# Shaping a minibinder against a DUF177 protein

The target was a DUF177 domain-containing protein from a Chlamydiia bacterium.

Target sequence: MLDIIYTDRLKSGKTQEIDQELPPSFMEVEEAELKFESPIAVKGRAYLSGDHLVVDLEVHTKVKIPCAICNKMTAVPISSGKTTYTVPPEEIKSAAYKPDSLVREALLLEVPMLAECQGKCPEREILKPLLEKEEHDTCFPFSELKLEEES

Starting binder: NNQIERMFQRAKRRGLRIADRAIKVARRDPEATPELIRRYEEIRDMIDRARTVDELLRAMRELREAARDDSKLAGKALNVILYLEGVRAMQ

The predicted pose of the binder on its target:
């Protein structure tokens, strides 16, 4: 699905550019609470550092996960950010490396724990009086998880 | 109940993905010790075997500590920890 990286073509300081758009079926994920329905944009480059293959990738797509409050499937954009992978020579067979798993793993790691439809679920206000009624032990940490977002 | 169970399983799946990534990164790192790789593998097994929120929380806290030198992985582990603390508060 992604273009194969041929390491023998990267000798003498050469690079291979990566710029592909993949169908969502590339992810090969079938989970009830995690759906990929959007194209996957992959940009990056590959080069050698010593005998190791270095792959710089930036990957973007949208994922659908349930709203934390109302449970409706909610589309969320995700991005790996610029990420560098170092691939040792024992993972490279016949001077060819398939980078597919790097993209899949990068995106799966970026799926958020929580999402709210419309950014802030309208049904949260219906629940708010019940949550404040139990306020002694009620910190609602779900609203704060997005603060760990990497940029 | 069914909601709590779904949230637990979601956190468990995410924890396994973080641990699998940690193992792969460590195996690719020539400076990673065999001891670190074994620690990640043990933590992955703890996550996989966890049957309660408290058990999964313990495993995820160990994962965050083991990954302390990888701020991205440690941050992802923290997000699961915070999520699980919310689930525990609901019980």
């Amino acid at each position: 699905m992604l273009d194969i990286i041929y390491t023998d073509r990267l000798k003498s300081g050469k690079t291979q550019e990566i710029d592909q758009e993949l169908p969502p079926s590339f992810m090969e994920v079938e989970e009830a609470e995690l759906k990929f329905e959007s194209p996957i944009a992959v940009k990056g480059r590959a080069y050698l550092s010593g005998d190791h293959l270095v792959v710089d990738l930036e990957v973007h797509t949208k994922v659908k996960i349930p709203c934390a409050i109302c449970n409706k499937m909610t589309a969320v954009p995700i991005s790996s950010g610029k990420t560098t992978y170092t691939v040792p020579p024992e993972e490279i067979k016949s001077a060819a490396y398939k980078p597919d798993s790097l993209v899949r793993e990068a995106l799966l790691l970026e799926v958020p724990m929580l999402a709210e439809c419309q950014g802030k679920c309208p049904e949260r206000e219906i629940l708010k009086p019940l949550l404040e009624k139990e306020e002694h032990d009620t910190c609602f940490p779900f609203s704060e998880l997005k603060l760990e977002e990497e940029s | 109940n069914n909601q709590i169970e779904r949230m637990f399983q979601r956190a468990k799946r995410r924890g396994l993905r973080i641990a699998d990534r940690a193992i792969k990164v460590a195996r690719r790192d020539p400076e990673a010790t065999p001891e670190l790789i074994r620690r990640y593998e043990e933590i992955r097994d703890m996550i996989d075997r966890a049957r309660t929120v408290d058990e999964l929380l313990r495993a995820m806290r160990e994962l965050r500590e083991a990954a302390r030198d990888d701020s991205k992985l440690a941050g992802k582990a923290l997000n699961v920890i915070l999520y699980l603390e919310g689930v525990r508060a609901m019980q």

Every structure and binding effect described here was computed, not measured.

## Helices 1 and 4

The first trial paired M7->Y in binder helix 1 with Y83->F in helix 4, and the modelled interface improved. Y7 lay against the target's F142, as methionine had, while F83 kept target M113, L114 and F142 but let go of L145. Aromatic rings plausibly suit this greasy patch, though neither replacement was tested alone. Both entered the baseline.

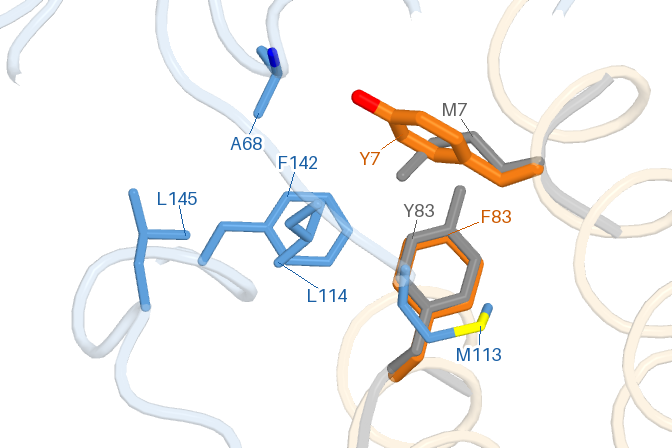
M7->Y and Y83->F near target M113, L114 and F142, with old side chains gray, new ones orange and target residues blue. Each close-up shows one of several predicted models, with close polar atoms joined by dashes; the text follows the consensus of the predictions, so the two can differ.

Next came K72->I with L82->V, both in helix 4, which ranked lower. K72 had formed a salt bridge to target E110 and a hydrogen bond to the backbone of target S80, while L82 had rested on target L147. Neither new side chain held a lasting contact, and the binder shifted.

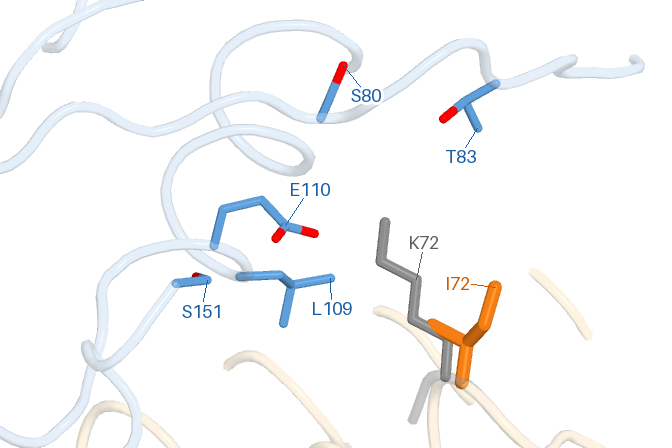
K72->I beside target S80 and E110.

With A11->M and R17->E in helix 1, the design was a far poorer predicted binder. A11 had only grazed target M113, whereas R17 had paired with target E31 and leaned on L108. The variant could not be placed reliably. Charge repulsion from E31 or crowding at position 11 might be responsible.

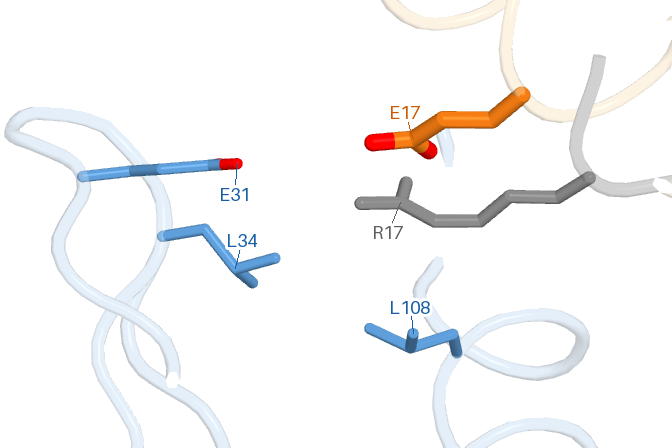
R17->E with target E31, L34 and L108.

L82->G, tried alone, underperformed in silico. Glycine gave up the contact with target L147 and also tends to destabilize helices. Lost reach at position 82 may therefore have hurt the earlier valine variant too.

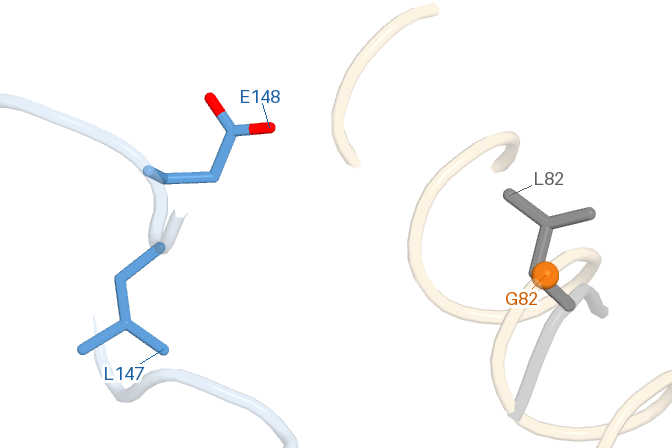
L82->G near target L147 and E148.

## The middle of helix 1

The combination of R14->M and I18->V ranked higher. R14 had touched target V111 and M113 and hydrogen-bonded to the V111 backbone. Methionine surrendered that bond but spread across L109, V111 and M113, and V18 settled against L109, which isoleucine had only brushed. Closer nonpolar packing probably helped, and the pair was carried forward.

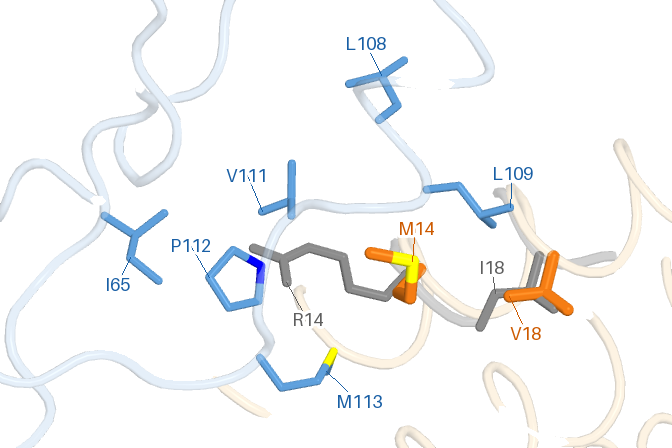
R14->M and I18->V among target L109, V111 and M113.

After R17->Q, the modelled interface deteriorated sharply. Glutamine still touched target L108 but, being neutral, could not keep the salt bridge to E31. That suggested a role for arginine's charge as well as its long stem.

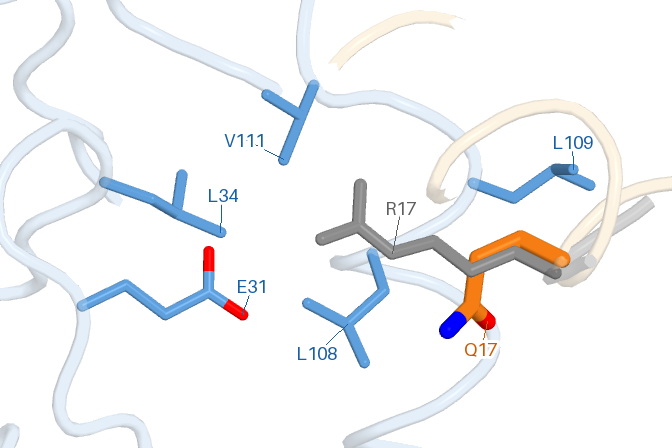
R17->Q facing target E31 and L108.

R17->W ranked far below the baseline too. Tryptophan covered target L34, L108 and V111, but the bridge to E31 disappeared, as did the one between binder R10 and target E33. Extra nonpolar contact apparently could not replace charge pairing along this acidic loop.

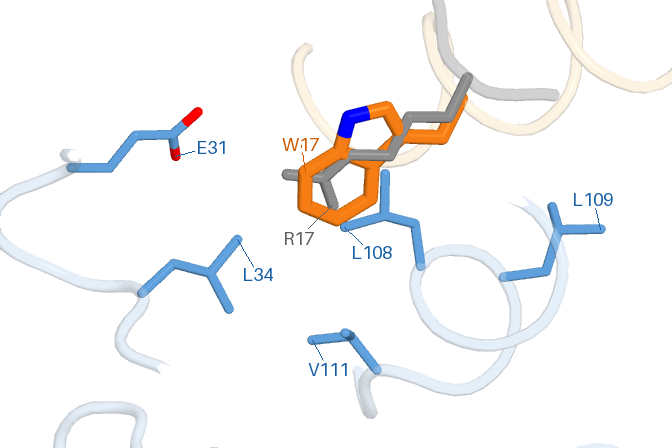
R17->W amid target E31, L34, L108 and V111.

Combining R13->G with S71->A in helix 4 left the ranking about level, and the baseline stayed. Position 71 made no lasting target contact either way. Glycine removed R13's salt bridge to target E31, and R17 lost its own, while binder F83 gained target L145 and binder V87 and M90 gained F142. That packing may have compensated, so pairing with E31 was not indispensable in every setting.

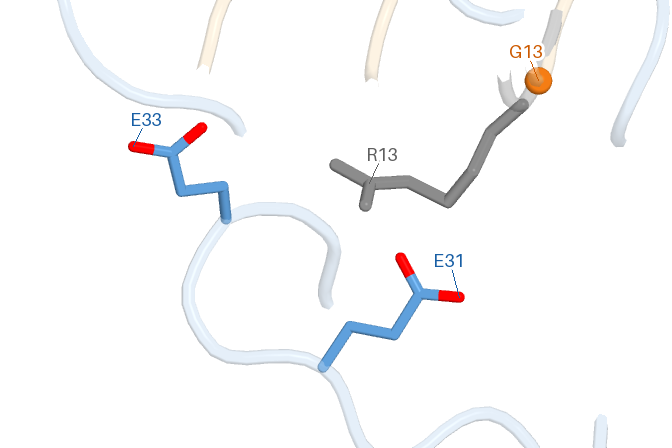
R13->G next to target E31 and E33.

M14->Y together with N79->D in helix 4 gave a much poorer predicted binder. Y14 hydrogen-bonded to the backbone of target P112 but lacked methionine's contact with L109, and position 79 remained marginal. The binder moved, separating its F83 from target F142 and its M90 from P141. Either a bulky ring or a new negative charge facing an acidic target could have been the cause.

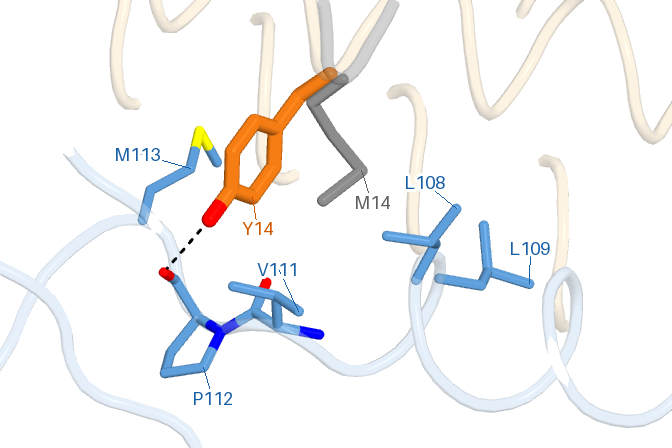
M14->Y near target L109, V111, P112 and M113.

## Around target M113, E110 and the acidic loop

The trial of R10->F in helix 1 and G86->M in helix 4 underperformed badly in silico. R10 had bridged to target E33, hydrogen-bonded to the M113 backbone and lain against that residue. Phenylalanine offered only packing, on V111 and M113. M86 reached target L114, where glycine had skimmed P141 and F142, but the binder shifted and its K72 parted from target E110.

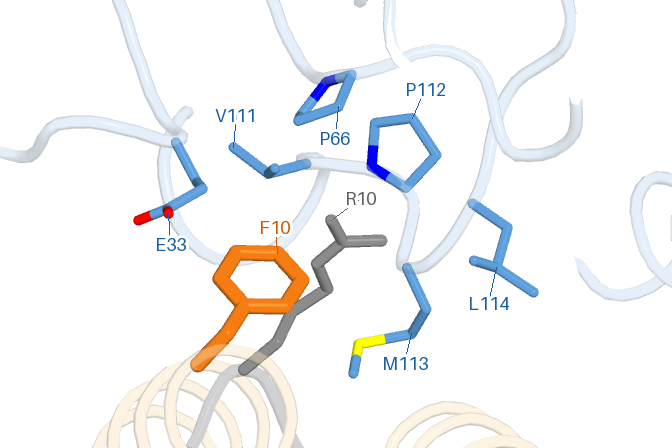
R10->F with target E33, V111 and M113.

When R13->Y was joined by G86->P, the design ranked far worse. Tyrosine exchanged the salt bridge with target E31 for packing on L34, and P86 had no persistent contact. The binder moved, and its R10 and R17 lost their salt bridges too. Since a design lacking R13 had been tolerated, a helix-distorting proline was a reasonable suspect, although tyrosine's bulk could not be excluded.

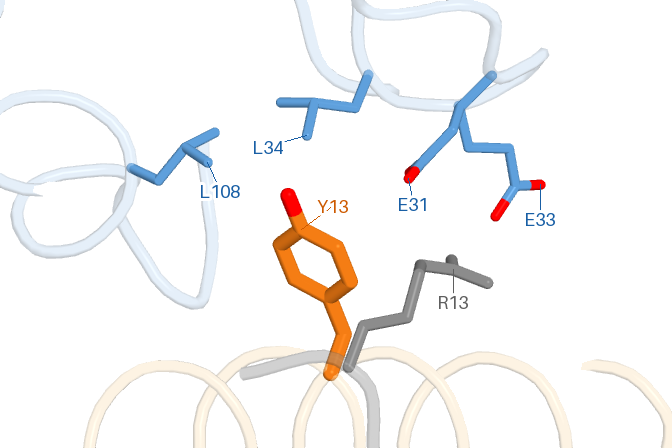
R13->Y beside target E31, E33 and L34.

K72->Y outperformed the baseline in silico and was kept. Lysine's salt bridge to target E110 became a hydrogen bond from tyrosine. Alongside the earlier isoleucine, this suggested that position 72 benefits from a polar group that reaches E110, with no need for positive charge. The contacts alone did not explain tyrosine's advantage.

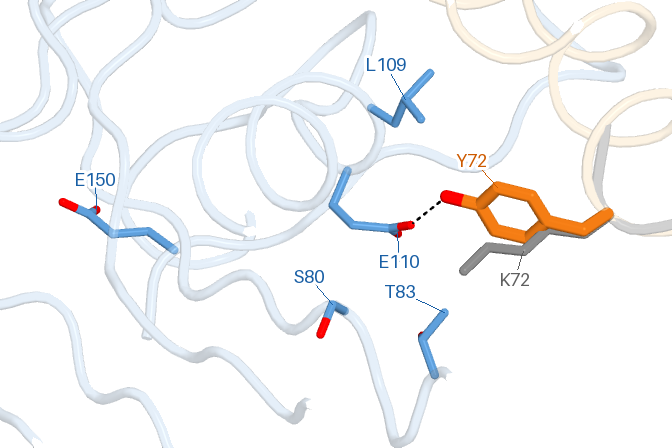
K72->Y near target S80 and E110.

With R17->N and, in helix 4, M90->E, the modelled interface deteriorated. R17 had been pairing with target E31, touching L108 and hydrogen-bonding to its backbone, whereas the short asparagine only grazed L108 and L109. E90 abandoned methionine's contact with target P141, so either loss could have mattered.

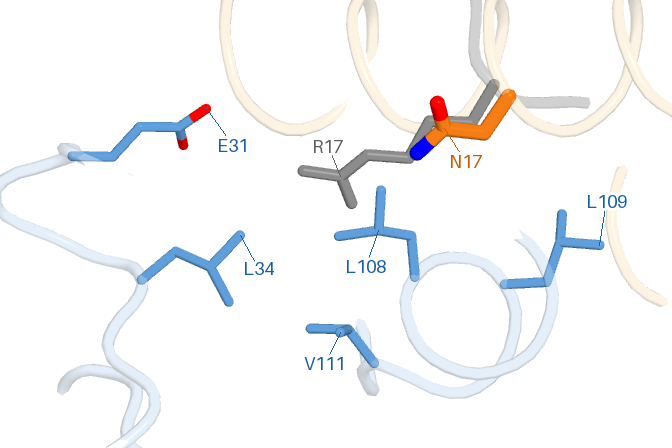
R17->N opposite target E31, L108 and L109.

R10->F returned alongside E85->H in helix 4, and the design ranked far lower. Histidine removed a negative charge near target E144 and hydrogen-bonded to E150. However, F10 kept only packing on target M113, and binder M14 slipped off L109. The loss of arginine's polar bonds, shared by both F10 designs, was the likelier problem.

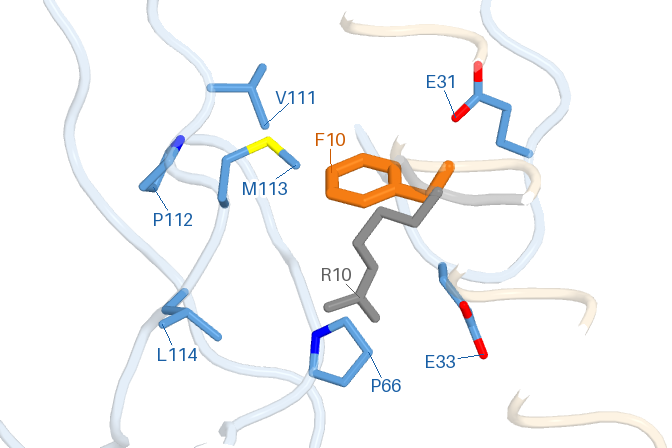
R10->F among target E33, M113 and L114.

## Along the face of helix 1

A11->F with M14->V made a far poorer predicted binder. F11 pressed on target M113 and L114, while the shorter V14 retained M113 but lost L109 and V111. The binder shifted, and its R10 and R17 lost their hydrogen bonds to the target backbone. A large residue at position 11 may have wedged the helix away, though valine's short reach was another candidate.

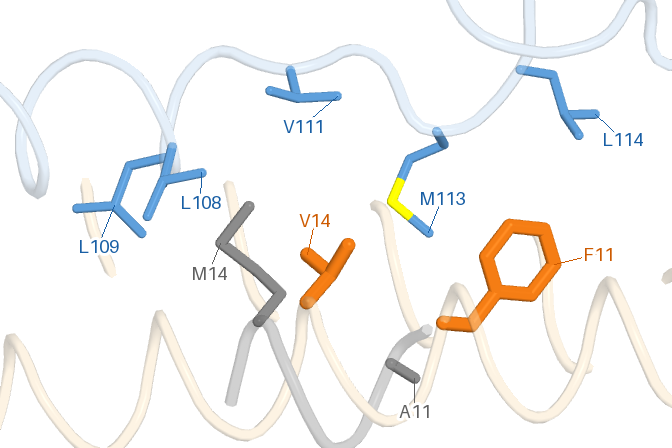
A11->F and M14->V by target L109, V111, M113 and L114.

Q3->H and K24->N left the modelled interface essentially unchanged and were not adopted. Position 3 stayed without a regular partner, and N24 replaced lysine's salt bridge to target E105 with a hydrogen bond. A neutral polar contact seemed adequate there.

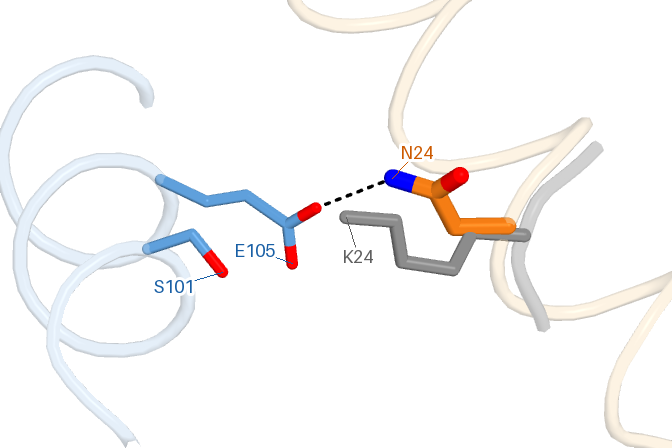
K24->N near target S101 and E105.

On combining R10->N with G86->A, the modelled interface deteriorated greatly. Asparagine scarcely reached target E33 and M113, both of which arginine had bonded to, and A86 only brushed P141. Hydrogen bonds gained by binder Q3, R6 and Y7 around target A68 and N71 did not make up the difference. Losing R10 again looked costly, although alanine's share was unknown.

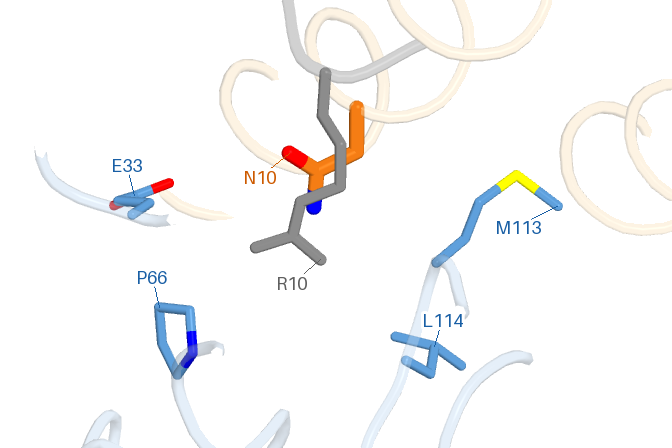
R10->N with target E33 and M113.

R6->E plus R17->L ranked worse. E6 put a negative charge beside target E33, where arginine had formed a salt bridge. L17 lay against target L108 and L109 but could make neither of R17's polar bonds, and binder M14 lost V111. Weaker charge complementarity was a plausible cause.

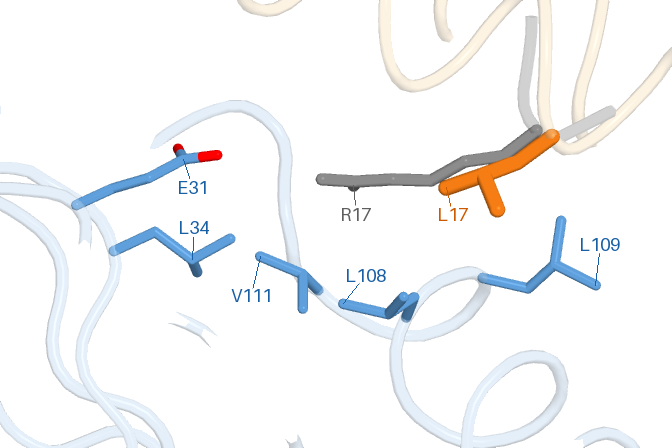
R17->L beside target E31, L108 and L109.

## The complete interface

The best design carried M7->Y, R14->M, I18->V, K72->Y and Y83->F. It ranked far above the start, with a confidently predicted interface.

Final binder: NNQIERYFQRAKRMGLRVADRAIKVARRDPEATPELIRRYEEIRDMIDRARTVDELLRAMRELREAARDDSYLAGKALNVILFLEGVRAMQ

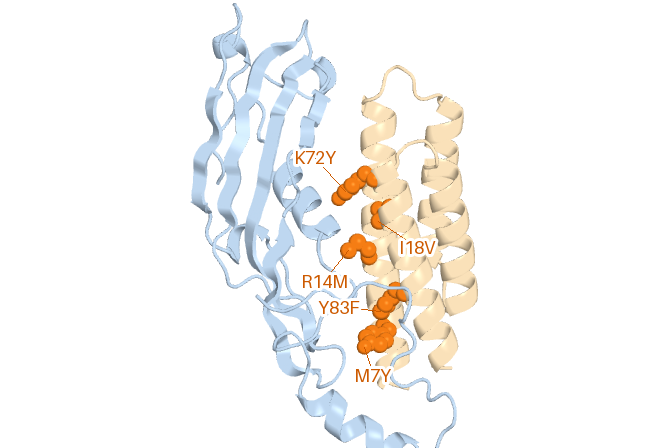
The whole final complex, with the target pale blue, the binder pale orange and side chains differing from the start as orange spheres.

The predictions favor a binder that covers the target's nonpolar patch while pairing with the surrounding glutamates. In helix 1, that means arginine at positions 10 and 17, long enough to reach target E33 and E31 while also bonding to the backbone of M113 and L108. Every design replacing either ranked lower, with the clearest evidence at 17, which was changed alone. Binder R6 adds a bridge to target E33, R28 to E91 and K76 to E110, though none was tested in isolation. Positions 13 and 24 appear more forgiving.

For the nonpolar patch, the models favor aromatic Y7 and F83 against target L114 and F142, and flexible M14, introduced with V18, across L109, V111 and M113. Helix 4 does best with tyrosine at 72 to bond to target E110, leucine at 82, and probably methionine at 90 against P141.

The predictions argue against glycine at 82 and, less certainly because the replacements came in pairs, against bulk at 11, tyrosine or valine at 14, anything larger than glycine at 86, and acidic residues facing target E31 or E33.